Interviewer: The target is a LysR family transcriptional regulator from Pseudomonas aeruginosa: MKTLGFSDDFDLYISVALTGSFSETGRVFEMPASSVMRRINNLEEKLETRLINRSTKKLVLTETGALFLKHARKISENINQARNEIKEHTSSAVGINLANK

The starting binder is a nanobody, numbered sequentially along its chain: EVQLVESGGGLVEAGGSLRLSCVASGLTEDTISMAWFRQVPGQEREFVSHILLSVDRTYYADSVKGRFTISRDNAKNAMYLQMNELKPDDTAVYYCAAAEEGAPDLTRPELFAFWGQGTQVTVSS

Co-folded model of the target and the binder:
């Protein structure tokens, strides 16, 4: 099952769609803007549709891009919530004896 | 309308710690980021840290990386800045800010639409 790698590409797409910027996404994800572009191109190839219209002065989502964004945001939020709950459980277990100092 | 209220500022000795809070109301799906900026009188607002809300990703100015941690409470619409190893150069008014969809550089204060009133942090030597 390879959903985690595909999930990271969702997060890149969400960031590009919401900021309108490959450069800002690259900054946040600590990778070159060209790498962000390439991974989104690969996502579009897997989905067999264009999500972002790159030919305008400003990045504009296609209709399928807007639909995909809605679903991707929900999926990403749920994954992040699950990770945060696991993190809190692990931190609570580790920190129990330290709180009694 | 988005409203932001900071708290937690104060006086602290160098090397100490302080935790700032920002409680937000009126956040919508158009709100993409929350951030901390700081300002020394007579200077422009300086980026400190932000979080990109939908993907829960954080970013820090080089001057605070490793010492400050931004986080949020999903249930309370609250954002926090944990500031450790404080230095006199960290003395400033700290502002909570929120950016809407389409802001292409989340380190620039002019691209943030909503601002809190600020909370003073003073680090004595």
């Amino acid at each position: 099952m390879k959903t985690l790698g595909f999930s990271d590409d969702f997060d890149l797409y969400i960031s590009v769609a919401l900021t309108g910027s490959f450069s800002e996404t690259g900054r946040v994800f600590e990778m070159p803007a060209s790498s962000v572009m390439r991974r989104i191109n690969n996502l579009e190839e897997k989905l067999e549709t264009r999500l972002i219209n790159r030919s305008t002065k400003k990045l504009v989502l296609t209709e399928t891009g807007a639909l995909f964004l809605k679903h991707a945001r929900k999926i990403s939020e749920n994954i992040n919530q699950a990770r945060n709950e696991i993190k809190e459980h692990t931190s609570s277990a580790v920190g129990i004896n330290l709180a009694n100092k | 309308e988005v409203q932001l209220v900071e708290s937690g500022g104060g006086l602290v000795e160098a090397g100490g710690s302080l935790r700032l809070s920002c409680v937000a109301s009126g956040l919508t799906e158009d709100t993409i980021s929350m951030a901390w900026f700081r300002q020394v009188p007579g200077q422009e607002r300086e980026f400190v840290s932000h979080i990109l809300l939908s993907v829960d990703r954080t970013y820090y100015a080089d001057s605070v990386k490793g010492r400050f941690t931004i986080s949020r409470d999903n249930a309370k619409n609250a954002m926090y800045l944990q500031m450790n190893e404080l230095k006199p150069d960290d003395t400033a008014v700290y502002y909570c800010a929120a950016a809407e969809e389409g802001a292409p550089d989340l380190t620039r204060p002019e691209l943030f639409a909503f601002w809190g009133q600020g909370t003073q942090v003073t680090v004595s030597s």

Where do they meet?

Designer: On a mostly helical patch of the target, with nonpolar I14, L18, V28 and F29 among charged D11, E24, R27 and R73. All three nanobody CDR loops take part. Every structure and outcome here comes from computation, not an assay.

Interviewer: Does V55G/L106Y in the binder improve predicted binding?

Designer: No, it is predicted to bind far worse, with no reliable pose. V55 in CDR2 rests against target D11 and I14, and L106 in CDR3 against target E24. Glycine may leave a gap, or tyrosine may crowd the interface.

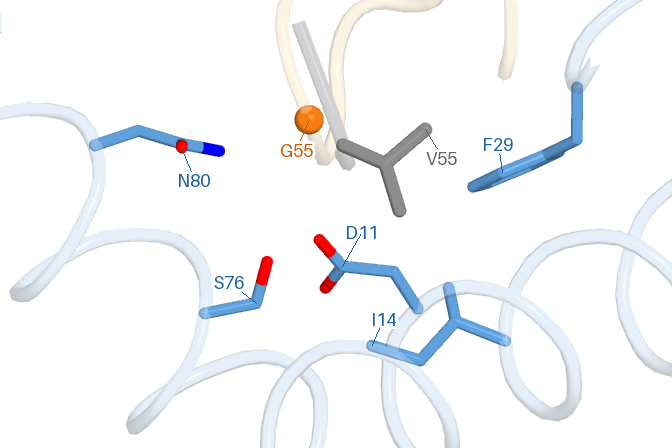
V55G overlaid on the earlier pose near target D11 and I14, with old side chains gray, new ones orange and target residues blue. Each close-up shows one of several predicted models, with close polar atoms joined by dashes; some don't hold up in repeat predictions, and the text doesn't count them.

Interviewer: Suppose I claim E29K/I32R/L106F is a better predicted binder than the current lead, our starting design.

Designer: I disagree; predicted binding is far weaker, and the docking uncertain. In CDR1, E29 hydrogen-bonds through its backbone to target R73, while I32 lies against target L18 and T19. Lysine near arginine, or arginine on a nonpolar patch, could be costly, as could the bulkier F106.

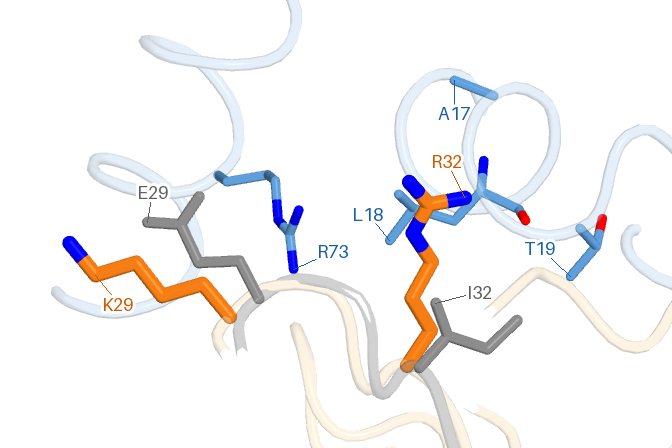
E29K and I32R overlaid on the earlier pose near target L18, T19 and R73.

Interviewer: Is L52Y/V55L predicted to bind more tightly?

Designer: No, much more weakly, without a settled pose. L52 in CDR2 sits against target S15. Both replacements add bulk, perhaps more than this surface accommodates.

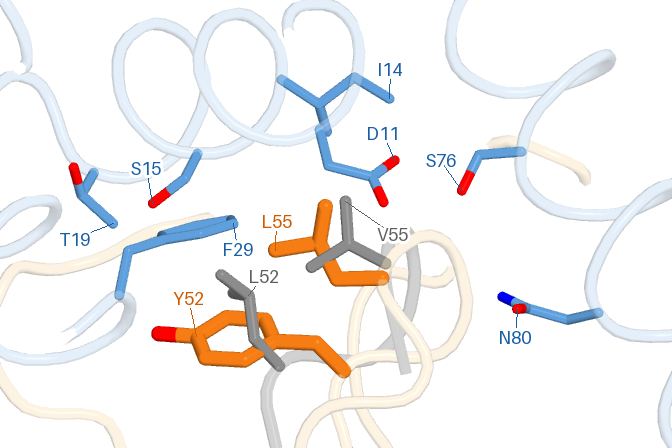
L52Y and V55L beside target D11, I14 and S15.

Interviewer: Does Y59E/D105E disrupt the modelled association?

Designer: Yes, severely; no dependable modelled complex remains. Y59 in CDR2 leans on target R27, and D105 in CDR3 forms a salt bridge with it. Two glutamates might seem to suit arginine, but they remove a ring and lengthen an acid already near target E24.

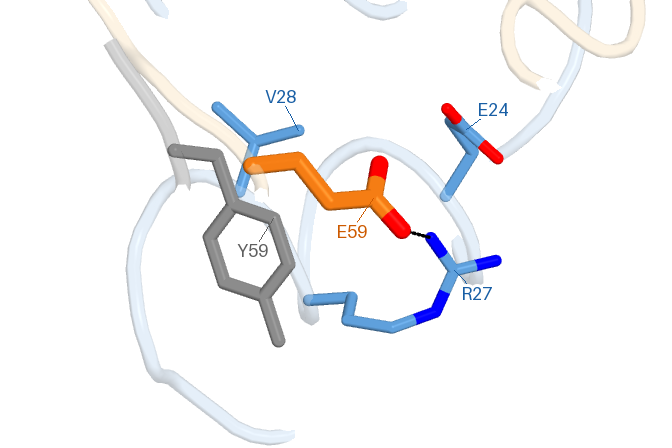
Y59E beside target E24, R27 and V28.

Interviewer: Is L52G/D56E/Y59I favourable or unfavourable for predicted binding?

Designer: Strongly unfavourable, with no clear predicted placement. D56 in CDR2 only grazes target N80, so I suspect the loss of leucine against target S15 or the ring against R27.

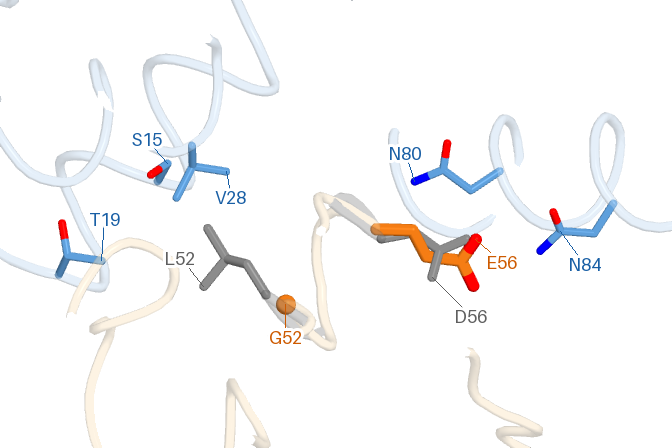
L52G and D56E overlaid on the earlier pose near target S15 and N80.

Interviewer: Does S54N/A103L retain less predicted affinity?

Designer: Yes, far less is expected, and its position is unresolved. S54 in CDR2 hydrogen-bonds to target R73, while A103 in CDR3 brushes target L18 and T19. Asparagine can also form hydrogen bonds, but either larger side chain may fit poorly.

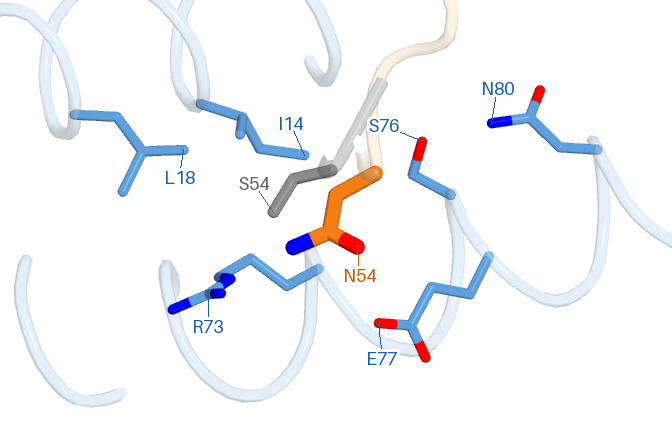
S54N beside target R73, S76, E77 and N80.

Interviewer: Does E29D/R57K/E101M improve predicted binding?

Designer: Yes, predicted binding goes up, and this mutant becomes the current lead. D29 keeps the backbone bond to target R73, K57 in CDR2 still lies on target V28 and F29, and M101 in CDR3 still meets target L18. Unchanged partners don't explain the gain. Methionine plausibly suits leucine better than glutamate does, but no replacement is isolated.

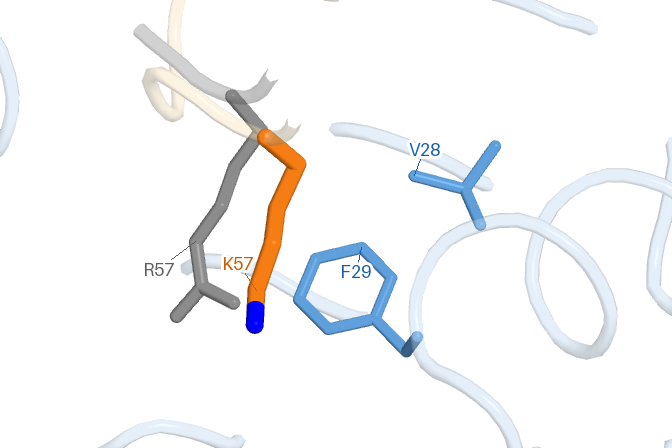
R57K beside target V28 and F29.

Interviewer: Say G102A/P104K beats the current lead in predicted binding. Agree?

Designer: No, it is expected to bind far worse and finds no convincing pose. G102 in CDR3 makes a backbone-to-backbone hydrogen bond with target L18, while P104 skims target T19, S21 and E24. That bond may need a shape only glycine adopts easily, though lysine could also be responsible.

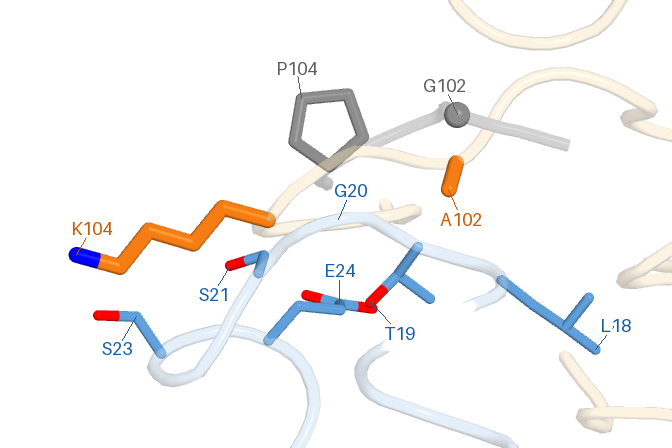
G102A and P104K overlaid on the earlier pose near target L18, T19, S21 and E24.

Interviewer: Is D29N/I32L/Y59F expected to bind more tightly?

Designer: No, predicted binding is much weaker, with no trustworthy arrangement. These modest changes remove a charge near target R73, move a branch against L18 and T19, and delete a hydroxyl near R27. Their effects can't be separated here.

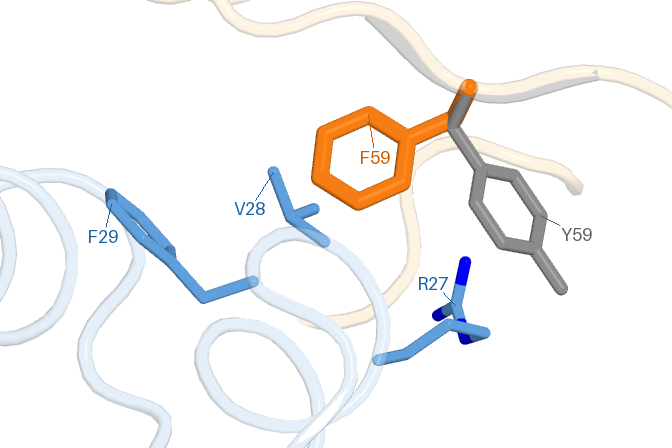
Y59F overlaid on the earlier pose near target R27, V28 and F29.

Interviewer: Does D56S/D105R/L106I disrupt the predicted association?

Designer: Yes, the modelled complex suffers greatly and becomes uncertain. Arginine at 105 might attract target E24, but it gives up the salt bridge and could repel target R27. Isoleucine may also disturb the backbone bond from 106 to target E24.

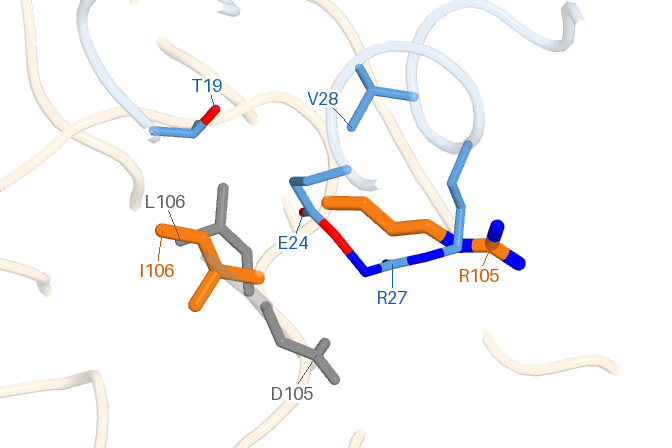
D105R and L106I overlaid on the earlier pose near target E24 and R27.

Interviewer: How would you classify H50N/L106H for predicted binding?

Designer: Very unfavourable, with no firm predicted pose. H50 in CDR2 only lightly meets target E24 and V28, whereas L106 both packs against and hydrogen-bonds to that E24. Every mutant replacing this leucine fares badly, though always with other changes.

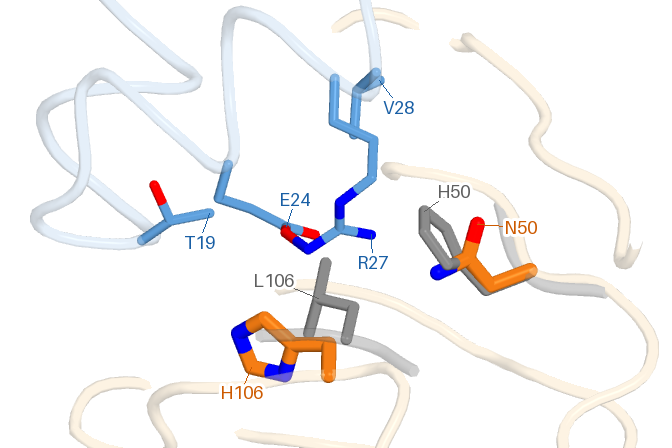
H50N and L106H overlaid on the earlier pose near target E24 and V28.

Interviewer: Does V55A/D56F/A103S retain less modelled affinity?

Designer: Yes, much less is predicted, and the docking is unreliable. Alanine offers target D11 and I14 less surface, phenylalanine brings bulk near polar N80, and serine adds polarity near L18. Valine may be the right size at 55, since mutants with smaller and larger residues both suffer.

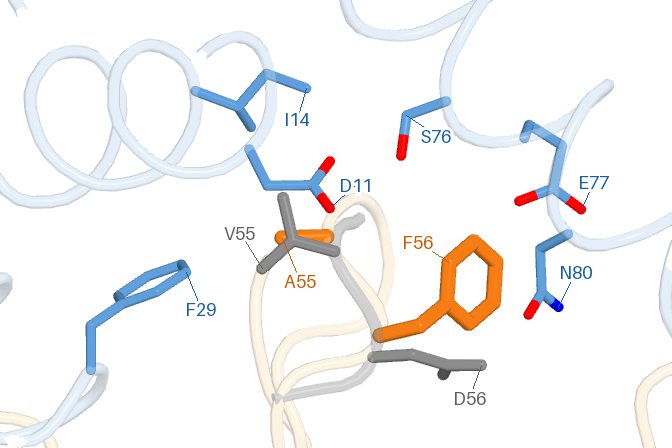
V55A and D56F beside target D11, I14 and N80.

Interviewer: Does H50Y/P104Y improve predicted binding?

Designer: Yes, predicted binding rises, making this the current lead. Where histidine made slight contact, Y50 hydrogen-bonds to target E24 and rests on V28. Binder T107 gains a hydrogen bond to target R27, while Y104 stays as peripheral as proline. Tyrosine's longer reach at 50 is my inferred explanation, though the two replacements come together.

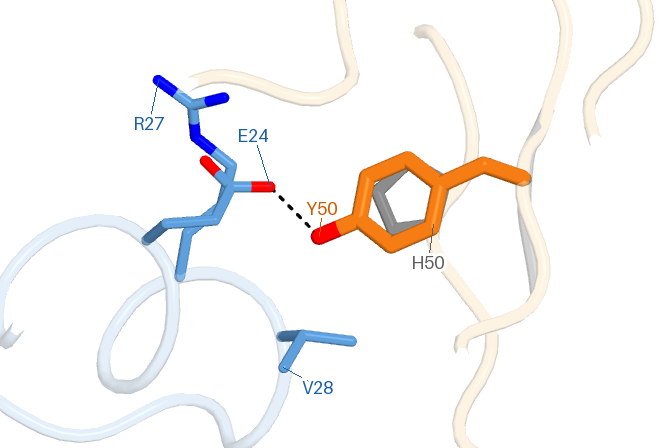
H50Y beside target E24, R27 and V28.

Interviewer: Would you agree that T58E/Y59E is a better predicted binder than the current lead?

Designer: No, it is predicted to bind far worse. Position 58 in CDR2 loses its faint contact with target V28, E59 scarcely reaches target R27, and binder T107 loses its bond and packing with that arginine. Opposite charge apparently cannot substitute for the tyrosine.

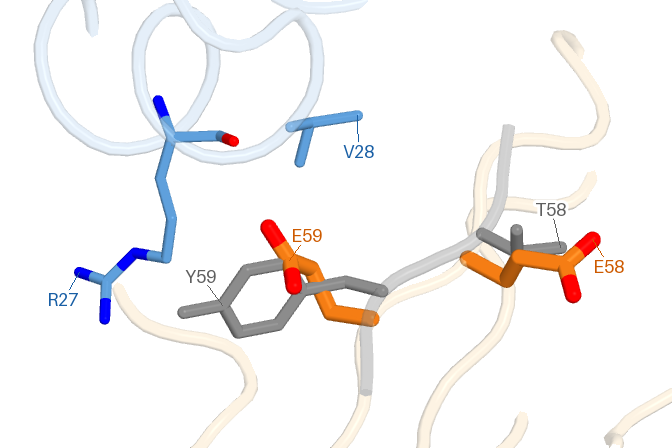
T58E and Y59E beside target R27 and V28.

Interviewer: Is S33A/L53F predicted to bind more tightly?

Designer: Yes, it is computed to bind more tightly and becomes the current lead. Position 33 in CDR1 has no consistent target contact before or after, and 53 in CDR2 goes from none to brushing target L18. However, binder S54 now packs against target R73 and E77 and hydrogen-bonds to E77, although T107 loses its packing on R27. The effect may be indirect, through loop positioning.

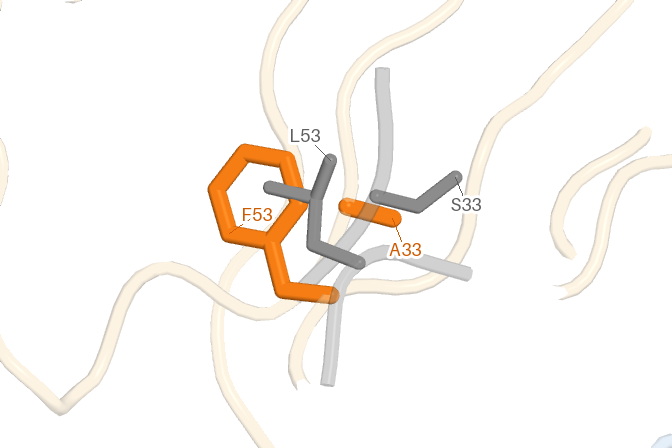
L53F and S33A, with no target residue close enough to draw.

Interviewer: Does I32L/Y59F disrupt the modelled association?

Designer: Yes, the predicted loss is large, with no secure pose. This pair now suffers without D29N, suggesting that isoleucine's shape against target L18 and T19, tyrosine's hydroxyl near R27, or both, matter.

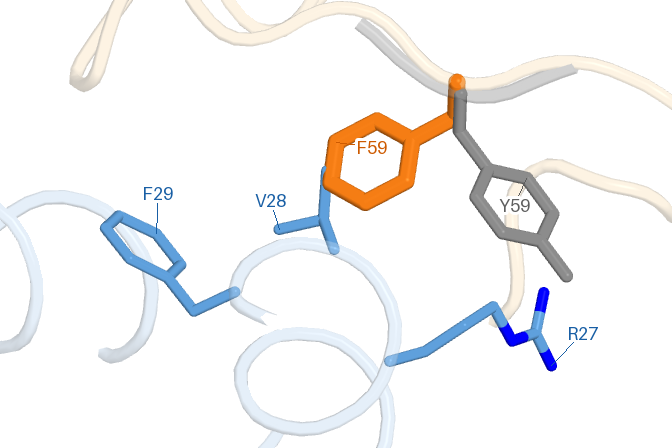
Y59F overlaid on the earlier pose near target R27, V28 and F29.

Interviewer: Is K57R/G102Y favourable or unfavourable in the predictions?

Designer: Highly unfavourable for predicted binding, leaving the placement unresolved. Arginine at 57 already fits against target V28 and F29 in the starting design, so I suspect tyrosine at 102 obstructs the backbone bond to target L18.

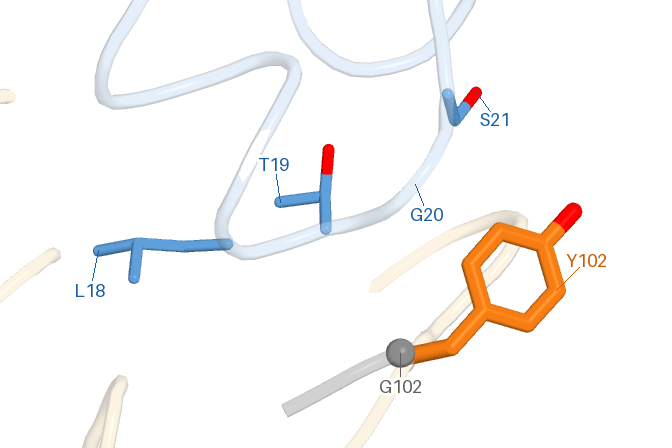
G102Y overlaid on the earlier pose near target L18, T19, G20 and S21.

Interviewer: Which design is best overall?

Designer: The one carrying E29D/S33A/H50Y/L53F/R57K/E101M/P104Y, with a confidently modelled interface and far better predicted binding than the start: EVQLVESGGGLVEAGGSLRLSCVASGLTDDTIAMAWFRQVPGQEREFVSYILFSVDKTYYADSVKGRFTISRDNAKNAMYLQMNELKPDDTAVYYCAAAEMGAYDLTRPELFAFWGQGTQVTVSS

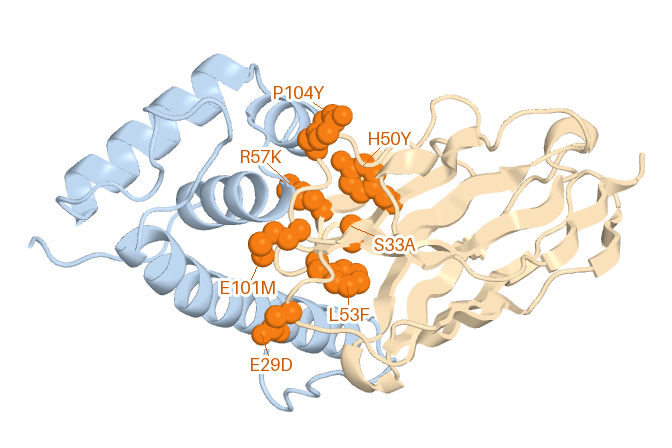
The final complex, with the target pale blue, the binder pale orange and side chains that differ from the start as orange spheres.

Interviewer: What does this target want from a binder?

Designer: The predictions favor closely fitted nonpolar side chains: I32 and M101 against target L18, L52 against S15, V55 against D11 and I14, and L106 against E24. The long chain of K57 covers target V28 and F29.

They also favor well-placed polar groups: tyrosine at 50 reaching target E24, small S54 bonding to R73 and E77, and Y59, D105 and T107 gathered around R27. Backbone bonds from D29 to target R73, G102 to L18 and L106 to E24 complete the interface.

Since replacements always come in groups, the cautions are inferences. Avoid resizing 52 or 55, enlarging 54 or glycine 102, altering the acid at 105, or replacing I32, Y59 or L106, even conservatively. The predicted gains come from mutants that preserve these contacts while changing nearby positions.